The target is the DNA-binding transcriptional regulator YhcF, a member of the GntR family.

Target sequence: MIIEVEPRGPLPPYEQIRRQILALVVSGELAPGARLPTIRQLSGDLNVAPNTVARAFRELEAVGVLSSRRRHGTSVTDDAREHARAALSGAAPPPAAGTAPPTRPPDLEEAARAFTAHAHGLGHGLDEALEAVRRSW

Starting binder, a 93-residue minibinder and the first baseline: SNNDEDPNTPAGFYAMLARDHVYYSKKFDELASAILADRGMSAGEARTALRKLEKLFDEIADSAAFGNPDWAKAHATFEFTKAVLLRIIKENQ

Modelled complex:
Amino acid sequence: MIIEVEPRGPLPPYEQIRRQILALVVSGELAPGARLPTIRQLSGDLNVAPNTVARAFRELEAVGVLSSRRRHGTSVTDDAREHARAALSGAAPPPAAGTAPPTRPPDLEEAARAFTAHAHGLGHGLDEALEAVRRSW
Amino acid sequence: SNNDEDPNTPAGFYAMLARDHVYYSKKFDELASAILADRGMSAGEARTALRKLEKLFDEIADSAAFGNPDWAKAHATFEFTKAVLLRIIKENQ
């Protein structure tokens, strides 16, 4: 099982993990009954906090893709492929224009929209935000 | 101490992590605002600010498991503010 996490990417790490497990289930690379690494093993392999993996697993359990059993760890459910397809097509909206997949850097218009929203959220007006950009340039 | 207030209990530990996410998100927004308002930042100051910005964003990422972060906003703010700092460093080196 190959999962990659970009910790400063456009998706939070737990969502990156959740989406990649869903994709592996849909593709058949994770078959029904397959056992996942433990939360400790996966968090170590991905260099993320253990609770990041734990959140991804809890969300995948909630949609019926994973199941945890005492002493048996976490495994892919019998109905996982159907649940995973539903989760990918309906539960997670596509990234908005400012949240493109991590395979591409944000463009300038995307960065400007985010900056403008941030400055407005801090109580700065448009003229203040534009002046700050000009002075920092 | 109360169950949720004692970080040495499981419930208190998770409550502390949720408060950490709120705290680091606030500190991150404050730092980003200060960087973008600064009109005379040196390259040395920009390198220091970049390290602080990266550290705060990493703390947001580590604590995101305990909250419902507006990640798109935080990430866009991080990338834009970082780009500003990198330009200051490049132009003044």

The structures here are computed models, and each outcome is a prediction drawn from them and their interface scores, not a laboratory measurement.

**Trial 1: His75 to Leu**

This trial makes a single replacement in the binder's helix 3, His75 to Leu. It is inferior to the baseline by the score, so the starting design stays. In the baseline, the His75 side chain hydrogen-bonds to the backbone of the target's Arg8 and Gly9 and packs against Gly9 and Pro10. With Leu75, the model finds no placement it can trust. A likely reason is that leucine, being nonpolar, cannot replace those hydrogen bonds.

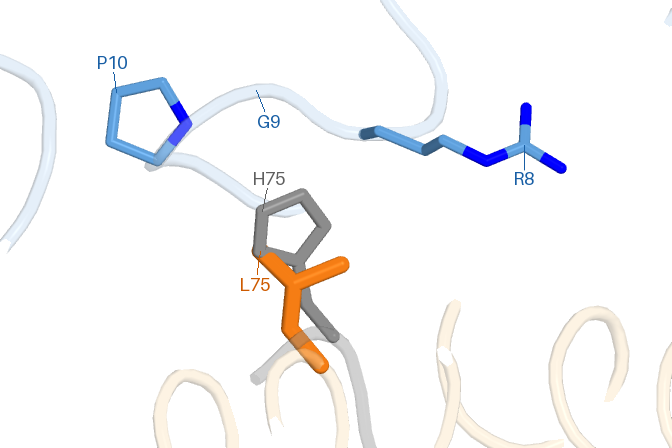
His75 to Leu, with the old side chain in gray, the new one in orange and the target's Arg8, Gly9 and Pro10 in blue. The close-ups each come from a single predicted structure, whose polar contacts are dashed; the text goes by what most predictions agree on, which may be fewer bonds.

**Trial 2: Phe66 to Leu and Phe78 to Asn**

Two binder phenylalanines are replaced together: Phe66 to Leu in a loop and Phe78 to Asn in helix 3. The pair scores below the baseline, which is unchanged. Phe66 made only marginal contact with the target's Arg55, whereas Phe78 packed against the target's Arg8. Neither new residue has a reliably modelled position. Losing the aromatic ring beside Arg8 may matter more, but the trial cannot separate the two replacements.

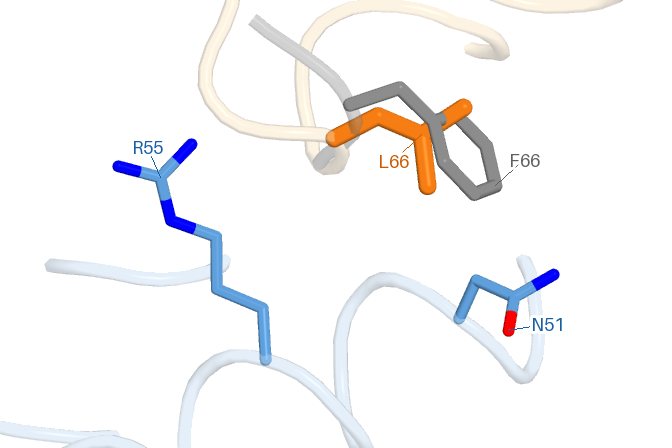
Phe66 to Leu, laid onto the earlier design's pose, with the target's Asn51 and Arg55.

**Trial 3: Phe57 to Gly and Val84 to Tyr**

Here Phe57 in helix 2 becomes Gly, and Val84 in helix 3 becomes Tyr. The modelled interaction gets weaker, and the starting design remains the baseline. Phe57 packs against the target's Arg8, while Val84 only grazes the target's Ser136. The variant has no dependable pose. Glycine has no side chain to cover Arg8, which probably contributes, though the added tyrosine could also be at fault.

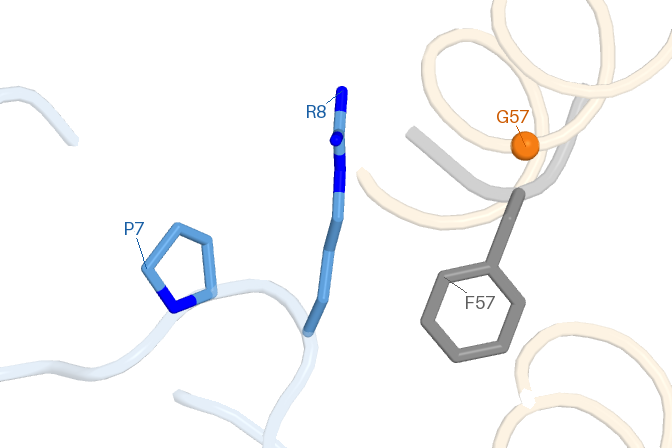
Phe57 to Gly, laid onto the earlier design's pose, with the target's Pro7 and Arg8.

**Trial 4: Arg39 to Gln and Ala61 to Leu**

The replacements are Arg39 to Gln, in a loop, and Ala61 to Leu, in helix 2. Together they are inferior by the score, and neither is kept. Arg39 has no lasting contact with the target. Ala61 packs against the target's Pro13, where its small methyl group fits. Leucine's extra bulk may crowd that spot, but the model gives no trustworthy pose to confirm it, and the trial does not isolate either replacement.

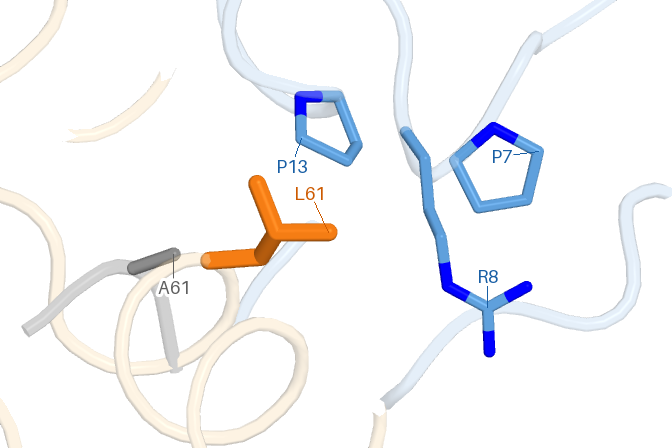
Ala61 to Leu, with the target's Pro7, Arg8 and Pro13.

**Trial 5: Asp38 to Ser**

One loop residue changes, Asp38 to Ser. The score stays level with the baseline, and the starting design is retained. Neither side chain makes a stable contact with the target, which fits the small effect of exchanging a charged residue for a neutral one. The binder does shift in the model, and its Phe80 no longer packs against the target's Val133, with no clear cost.

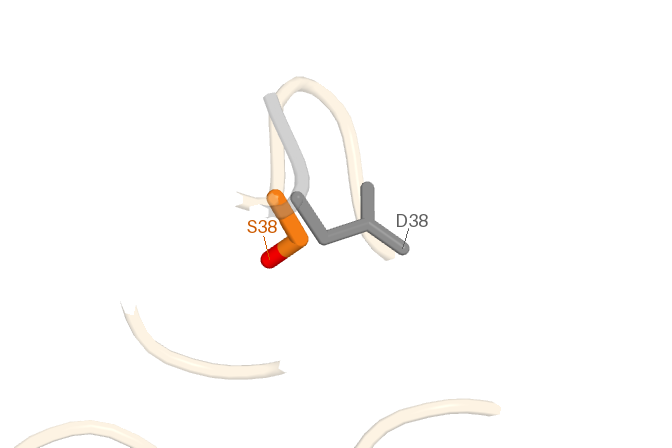
Asp38 to Ser, with the old binder laid onto the new pose and no target residue close enough to be drawn.

**Trial 6: Asp58 to Tyr and Glu91 to Ala**

Asp58 in helix 2 is replaced by Tyr, and Glu91 in helix 3 by Ala. This combination scores below the baseline, so both original residues stay. Asp58 forms a salt bridge with the target's Arg8; Glu91 has no steady target contact. Tyrosine carries no negative charge to pair with the arginine, a plausible reason for the weaker prediction. The new pose is uncertain, and the Glu91 replacement may also contribute.

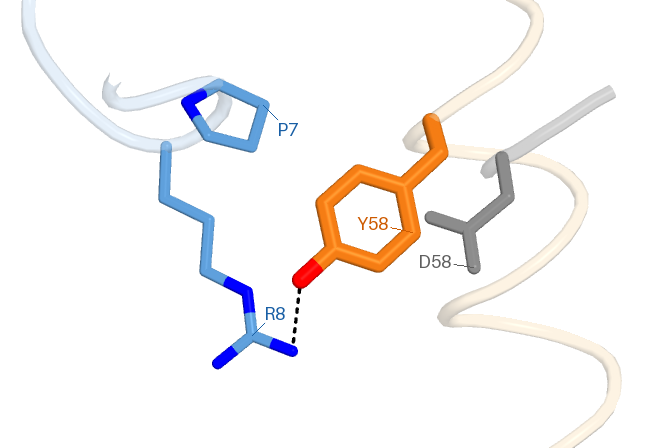
Asp58 to Tyr, with the target's Pro7 and Arg8.

**Trial 7: Ala72 to Leu**

The only replacement is Ala72 to Leu in helix 3. It is inferior by the score, and the baseline does not move. Ala72 makes no firm contact with the target, so the contacts alone do not explain the result. It does sit next to Trp71, which packs against the target's Leu11, Pro12 and Pro13. Leucine is larger than alanine, and the added bulk may be poorly tolerated here.

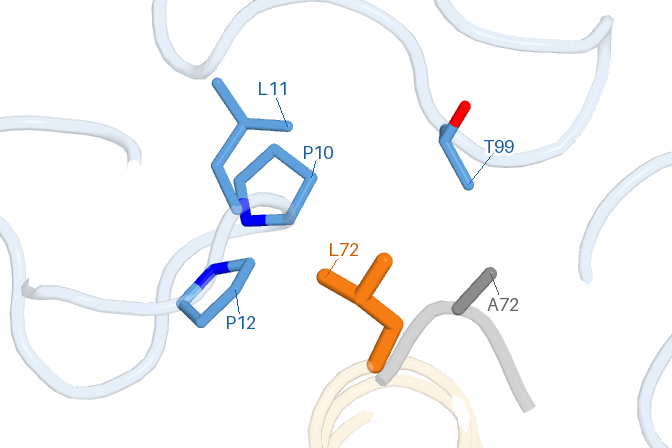
Ala72 to Leu, laid onto the earlier design's pose, with the target's Pro10, Leu11, Pro12 and Thr99.

**Trial 8: Thr77 to Gln and Arg87 to Met**

Two helix 3 residues change, Thr77 to Gln and Arg87 to Met. By the score the pair matches the baseline, and the starting design is kept. The old residues only skimmed the target, at Ala114 and Trp137 respectively, and the new ones make no lasting contact. The pose shifts: the binder's Ala65 gains a backbone hydrogen bond to the target's Arg55, while Phe80 loses its packing against Val133. Little contact was at stake at either replaced position, which may be why the score holds.

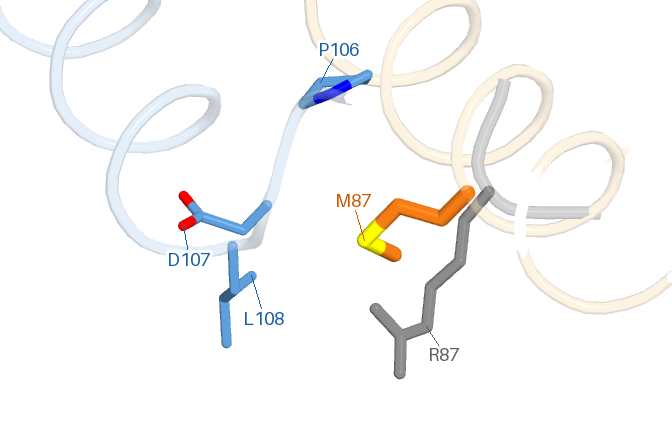
Arg87 to Met, with the old binder laid onto the new pose and the target's Pro106, Asp107 and Leu108.

**Trial 9: Ala65 to Leu**

This loop replacement is Ala65 to Leu. It brings no real change in score, and Ala65 is retained. Both side chains touch the target's Arg55 only lightly, although the pose moves. Extra nonpolar bulk appears to be tolerated here without earning a useful new contact.

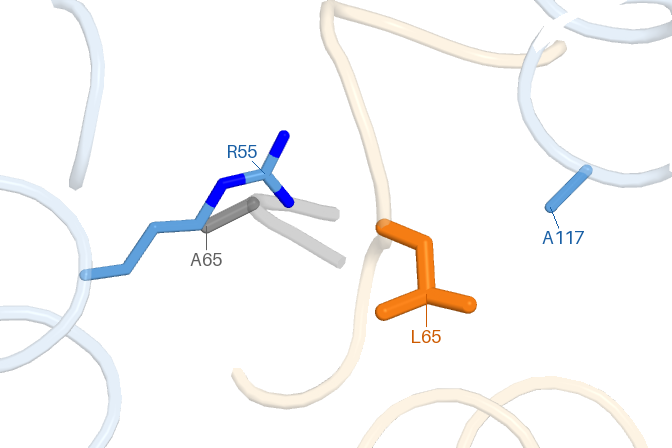
Ala65 to Leu, with the old binder laid onto the new pose and the target's Arg55 and Ala117.

**Trial 10: Asp58 to Glu and Ile88 to Ala**

Asp58 in helix 2 becomes Glu, alongside Ile88 to Ala in helix 3. The modelled interaction is weaker than the baseline's, so neither replacement carries forward. Glutamate keeps the negative charge that Asp58 uses in its salt bridge with the target's Arg8, but on a longer side chain. Charge alone may therefore not be enough at this position. Ile88 had no steady target contact, yet its loss could also matter, and the pose is not reliable enough to decide.

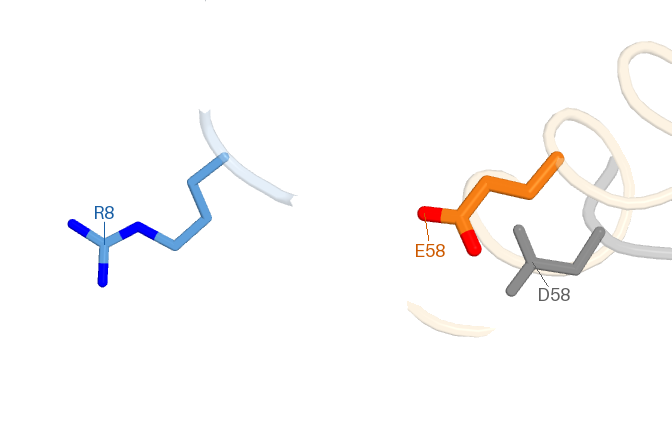
Asp58 to Glu, with the target's Arg8.

**Trial 11: Phe78 to Asp**

Phe78 in helix 3 is now replaced alone, by Asp. The variant scores below the baseline, and Phe78 stays. Aspartate could in principle attract the positively charged Arg8 of the target, but it lacks the broad aromatic surface that packs there in the baseline. Losing that surface is a reasonable explanation, and it also suits the earlier Asn variant. Once again, no dependable pose emerges.

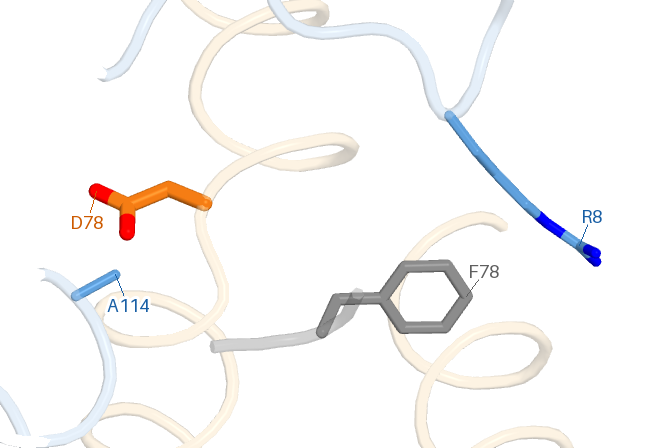
Phe78 to Asp, laid onto the earlier design's pose, with the target's Arg8 and Ala114.

**Trial 12: Leu17 to Met and Lys73 to Arg**

Leu17 in helix 1 becomes Met, and Lys73 in helix 3 becomes Arg. The pair is superior by the score, and both replacements enter the new baseline. The contacts do not show why: Leu17 barely reached the target's Asn51, Met17 has no lasting contact, and residue 73 has none before or after. Phe80 even loses its packing against the target's Val133. The gain belongs to the pair until the two are tested apart.

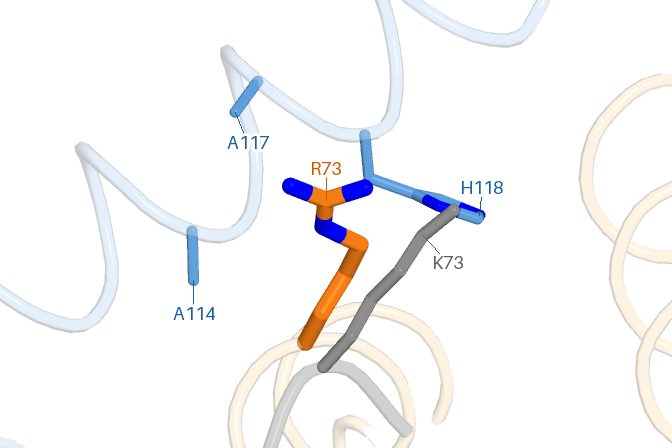
Lys73 to Arg, with the target's Ala114, Ala117 and His118.

**Trial 13: Glu54 to Trp and Asp58 to Met**

Against the new baseline, two helix 2 residues are replaced: Glu54 to Trp and Asp58 to Met. The variant falls far below the baseline, which stands. Both original residues form salt bridges with the target's Arg8, and Glu54 also packs against it. The replacements remove both negative charges at once, a likely reason for so large a predicted loss. The model offers no credible pose, and the two effects cannot be divided.

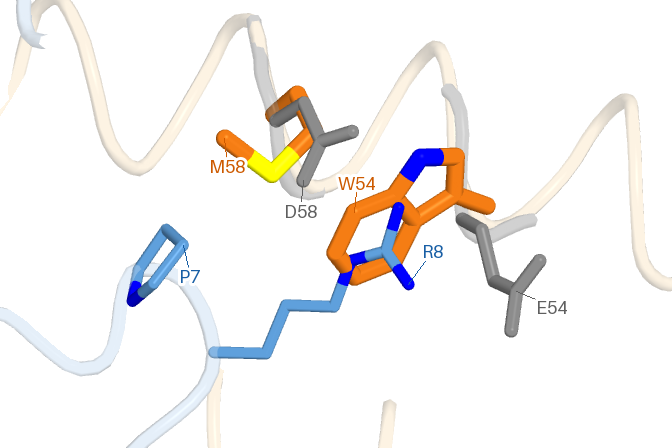
Glu54 to Trp and Asp58 to Met, laid onto the earlier design's pose, with the target's Pro7 and Arg8.

**Trial 14: Arg73 to Lys**

This trial returns one helix 3 residue to its starting identity, Arg73 to Lys. The score is essentially unchanged, and Arg73 remains in the baseline. Neither residue has a steady target contact, though the pose shifts. Both are long and positively charged, which fits their similar scores.

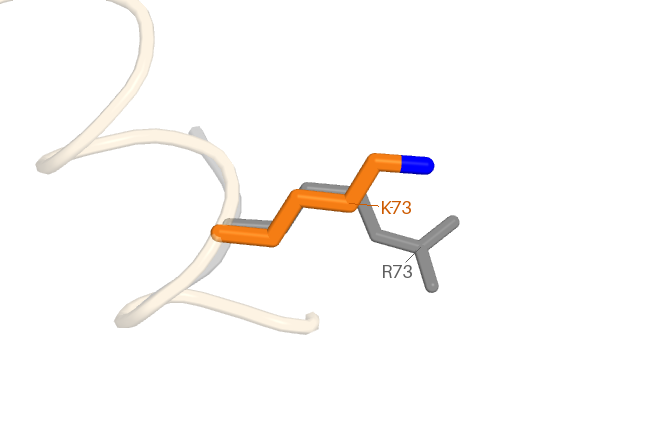
Arg73 to Lys, with the old binder laid onto the new pose and no target residue close enough to be drawn.

**Trial 15: Met17 to Leu**

The other helix 1 residue from that earlier pair is reversed, Met17 to Leu. The result is inferior by the score, so Met17 stays. With Arg73 in place, methionine is therefore favored over leucine. Met17 has no firm target contact, and the Leu17 variant has no reliable pose, so the cause stays open.

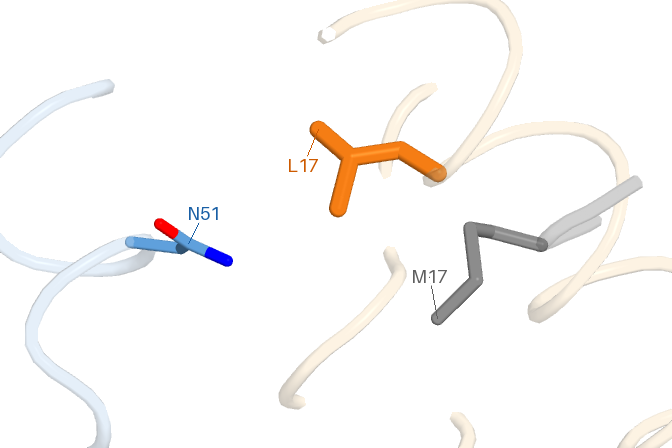
Met17 to Leu, with the target's Asn51.

**Trial 16: Ala64 to Ser**

In the loop after helix 2, Ala64 becomes Ser. The variant scores far above the baseline and replaces it. Ala64 packed against the target's Tyr14 and made a backbone hydrogen bond to Arg55. Ser64 keeps that bond, packs against Asn51 and Arg55, and adds side-chain hydrogen bonds to both the backbone and the side chain of Thr52. Serine's small hydroxyl probably accounts for part of the gain.

The pose also shifts. The binder's Asn8 gains a backbone hydrogen bond to the target's Arg58, and Phe13 packs against Ala54 and Arg55. In exchange, Ala65 loses packing against Asn51 and Arg55, and Phe66 loses its packing against Asn51.

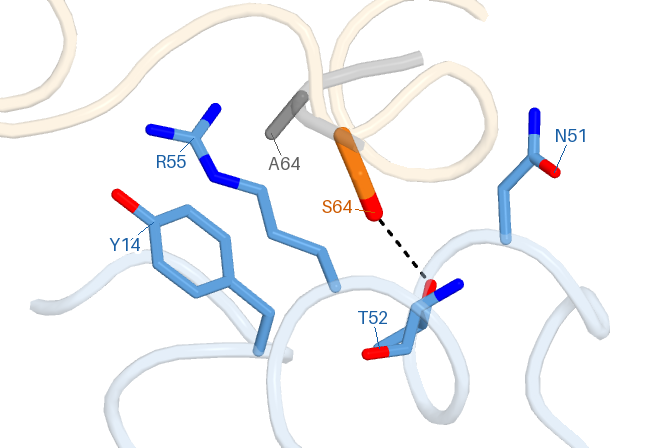
Ala64 to Ser, with the target's Tyr14, Asn51, Thr52 and Arg55.

**Trial 17: Pro69 to Glu and Arg73 to Lys**

Two helix 3 residues change, Pro69 to Glu and Arg73 to Lys. Together they are superior by the score, and both are carried forward. Neither position has a steady target contact before or after. The pose shifts, and the binder's neighboring Asn68 now packs against the target's Glu15, which may help. Arg73 to Lys made no difference alone in an earlier baseline, which points toward Glu69 without proving its role.

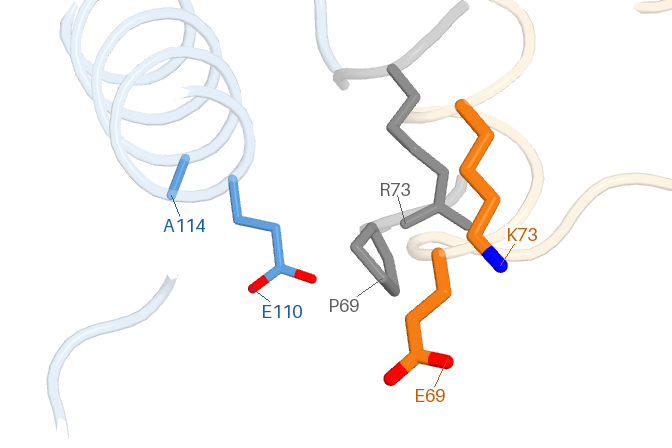
Pro69 to Glu and Arg73 to Lys, with the target's Glu110 and Ala114.

**The best design and its lessons**

The design from Trial 17 is the overall best, with a predicted interaction far stronger than the start's. It differs from the starting binder at three positions: Met17, Ser64 and Glu69. Residue 73 is lysine again.

Final binder: SNNDEDPNTPAGFYAMMARDHVYYSKKFDELASAILADRGMSAGEARTALRKLEKLFDEIADSSAFGNEDWAKAHATFEFTKAVLLRIIKENQ

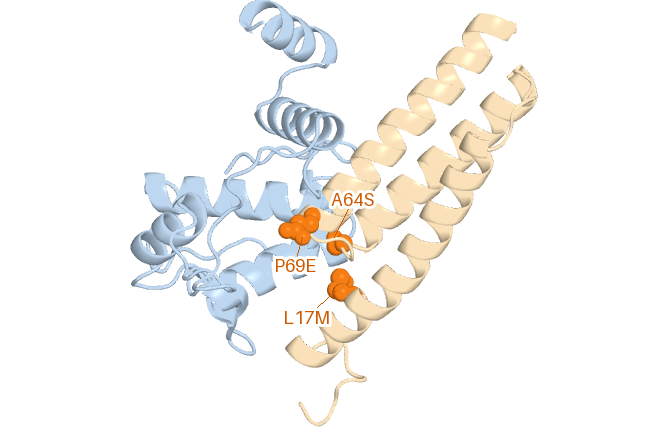
The whole final complex, with the target in pale blue, the binder in pale orange and the side chains that differ from the start as orange spheres.

The predictions favor a binder that surrounds the target's Arg8 with negative charge and aromatic surface. Glu54 and Asp58 supply the charge, and removing both is the most damaging change seen. Aspartate looks best at 58, since Tyr, Glu and Met all accompany losses, though always with a second replacement. Phe78 should stay aromatic, as Asp alone is inferior. Phe57 probably should too, but its test was paired.

Along the target's Gly9 to Pro13 stretch, position 75 needs a side chain that can hydrogen-bond as His75 does, not a purely nonpolar one like leucine. Trp71 both hydrogen-bonds and packs here, though no trial replaces it. Keep position 72 small, and treat extra bulk at 61 with caution.

Near the target's Asn51, Thr52 and Arg55, a small polar residue at 64 is strongly favored: serine adds hydrogen bonds that alanine cannot. Methionine is preferred at 17, and glutamate at 69 is promising, but contacts explain neither fully. Positions 38, 65 and 73 tolerate the single replacements tried, so they offer freedom rather than clear gains.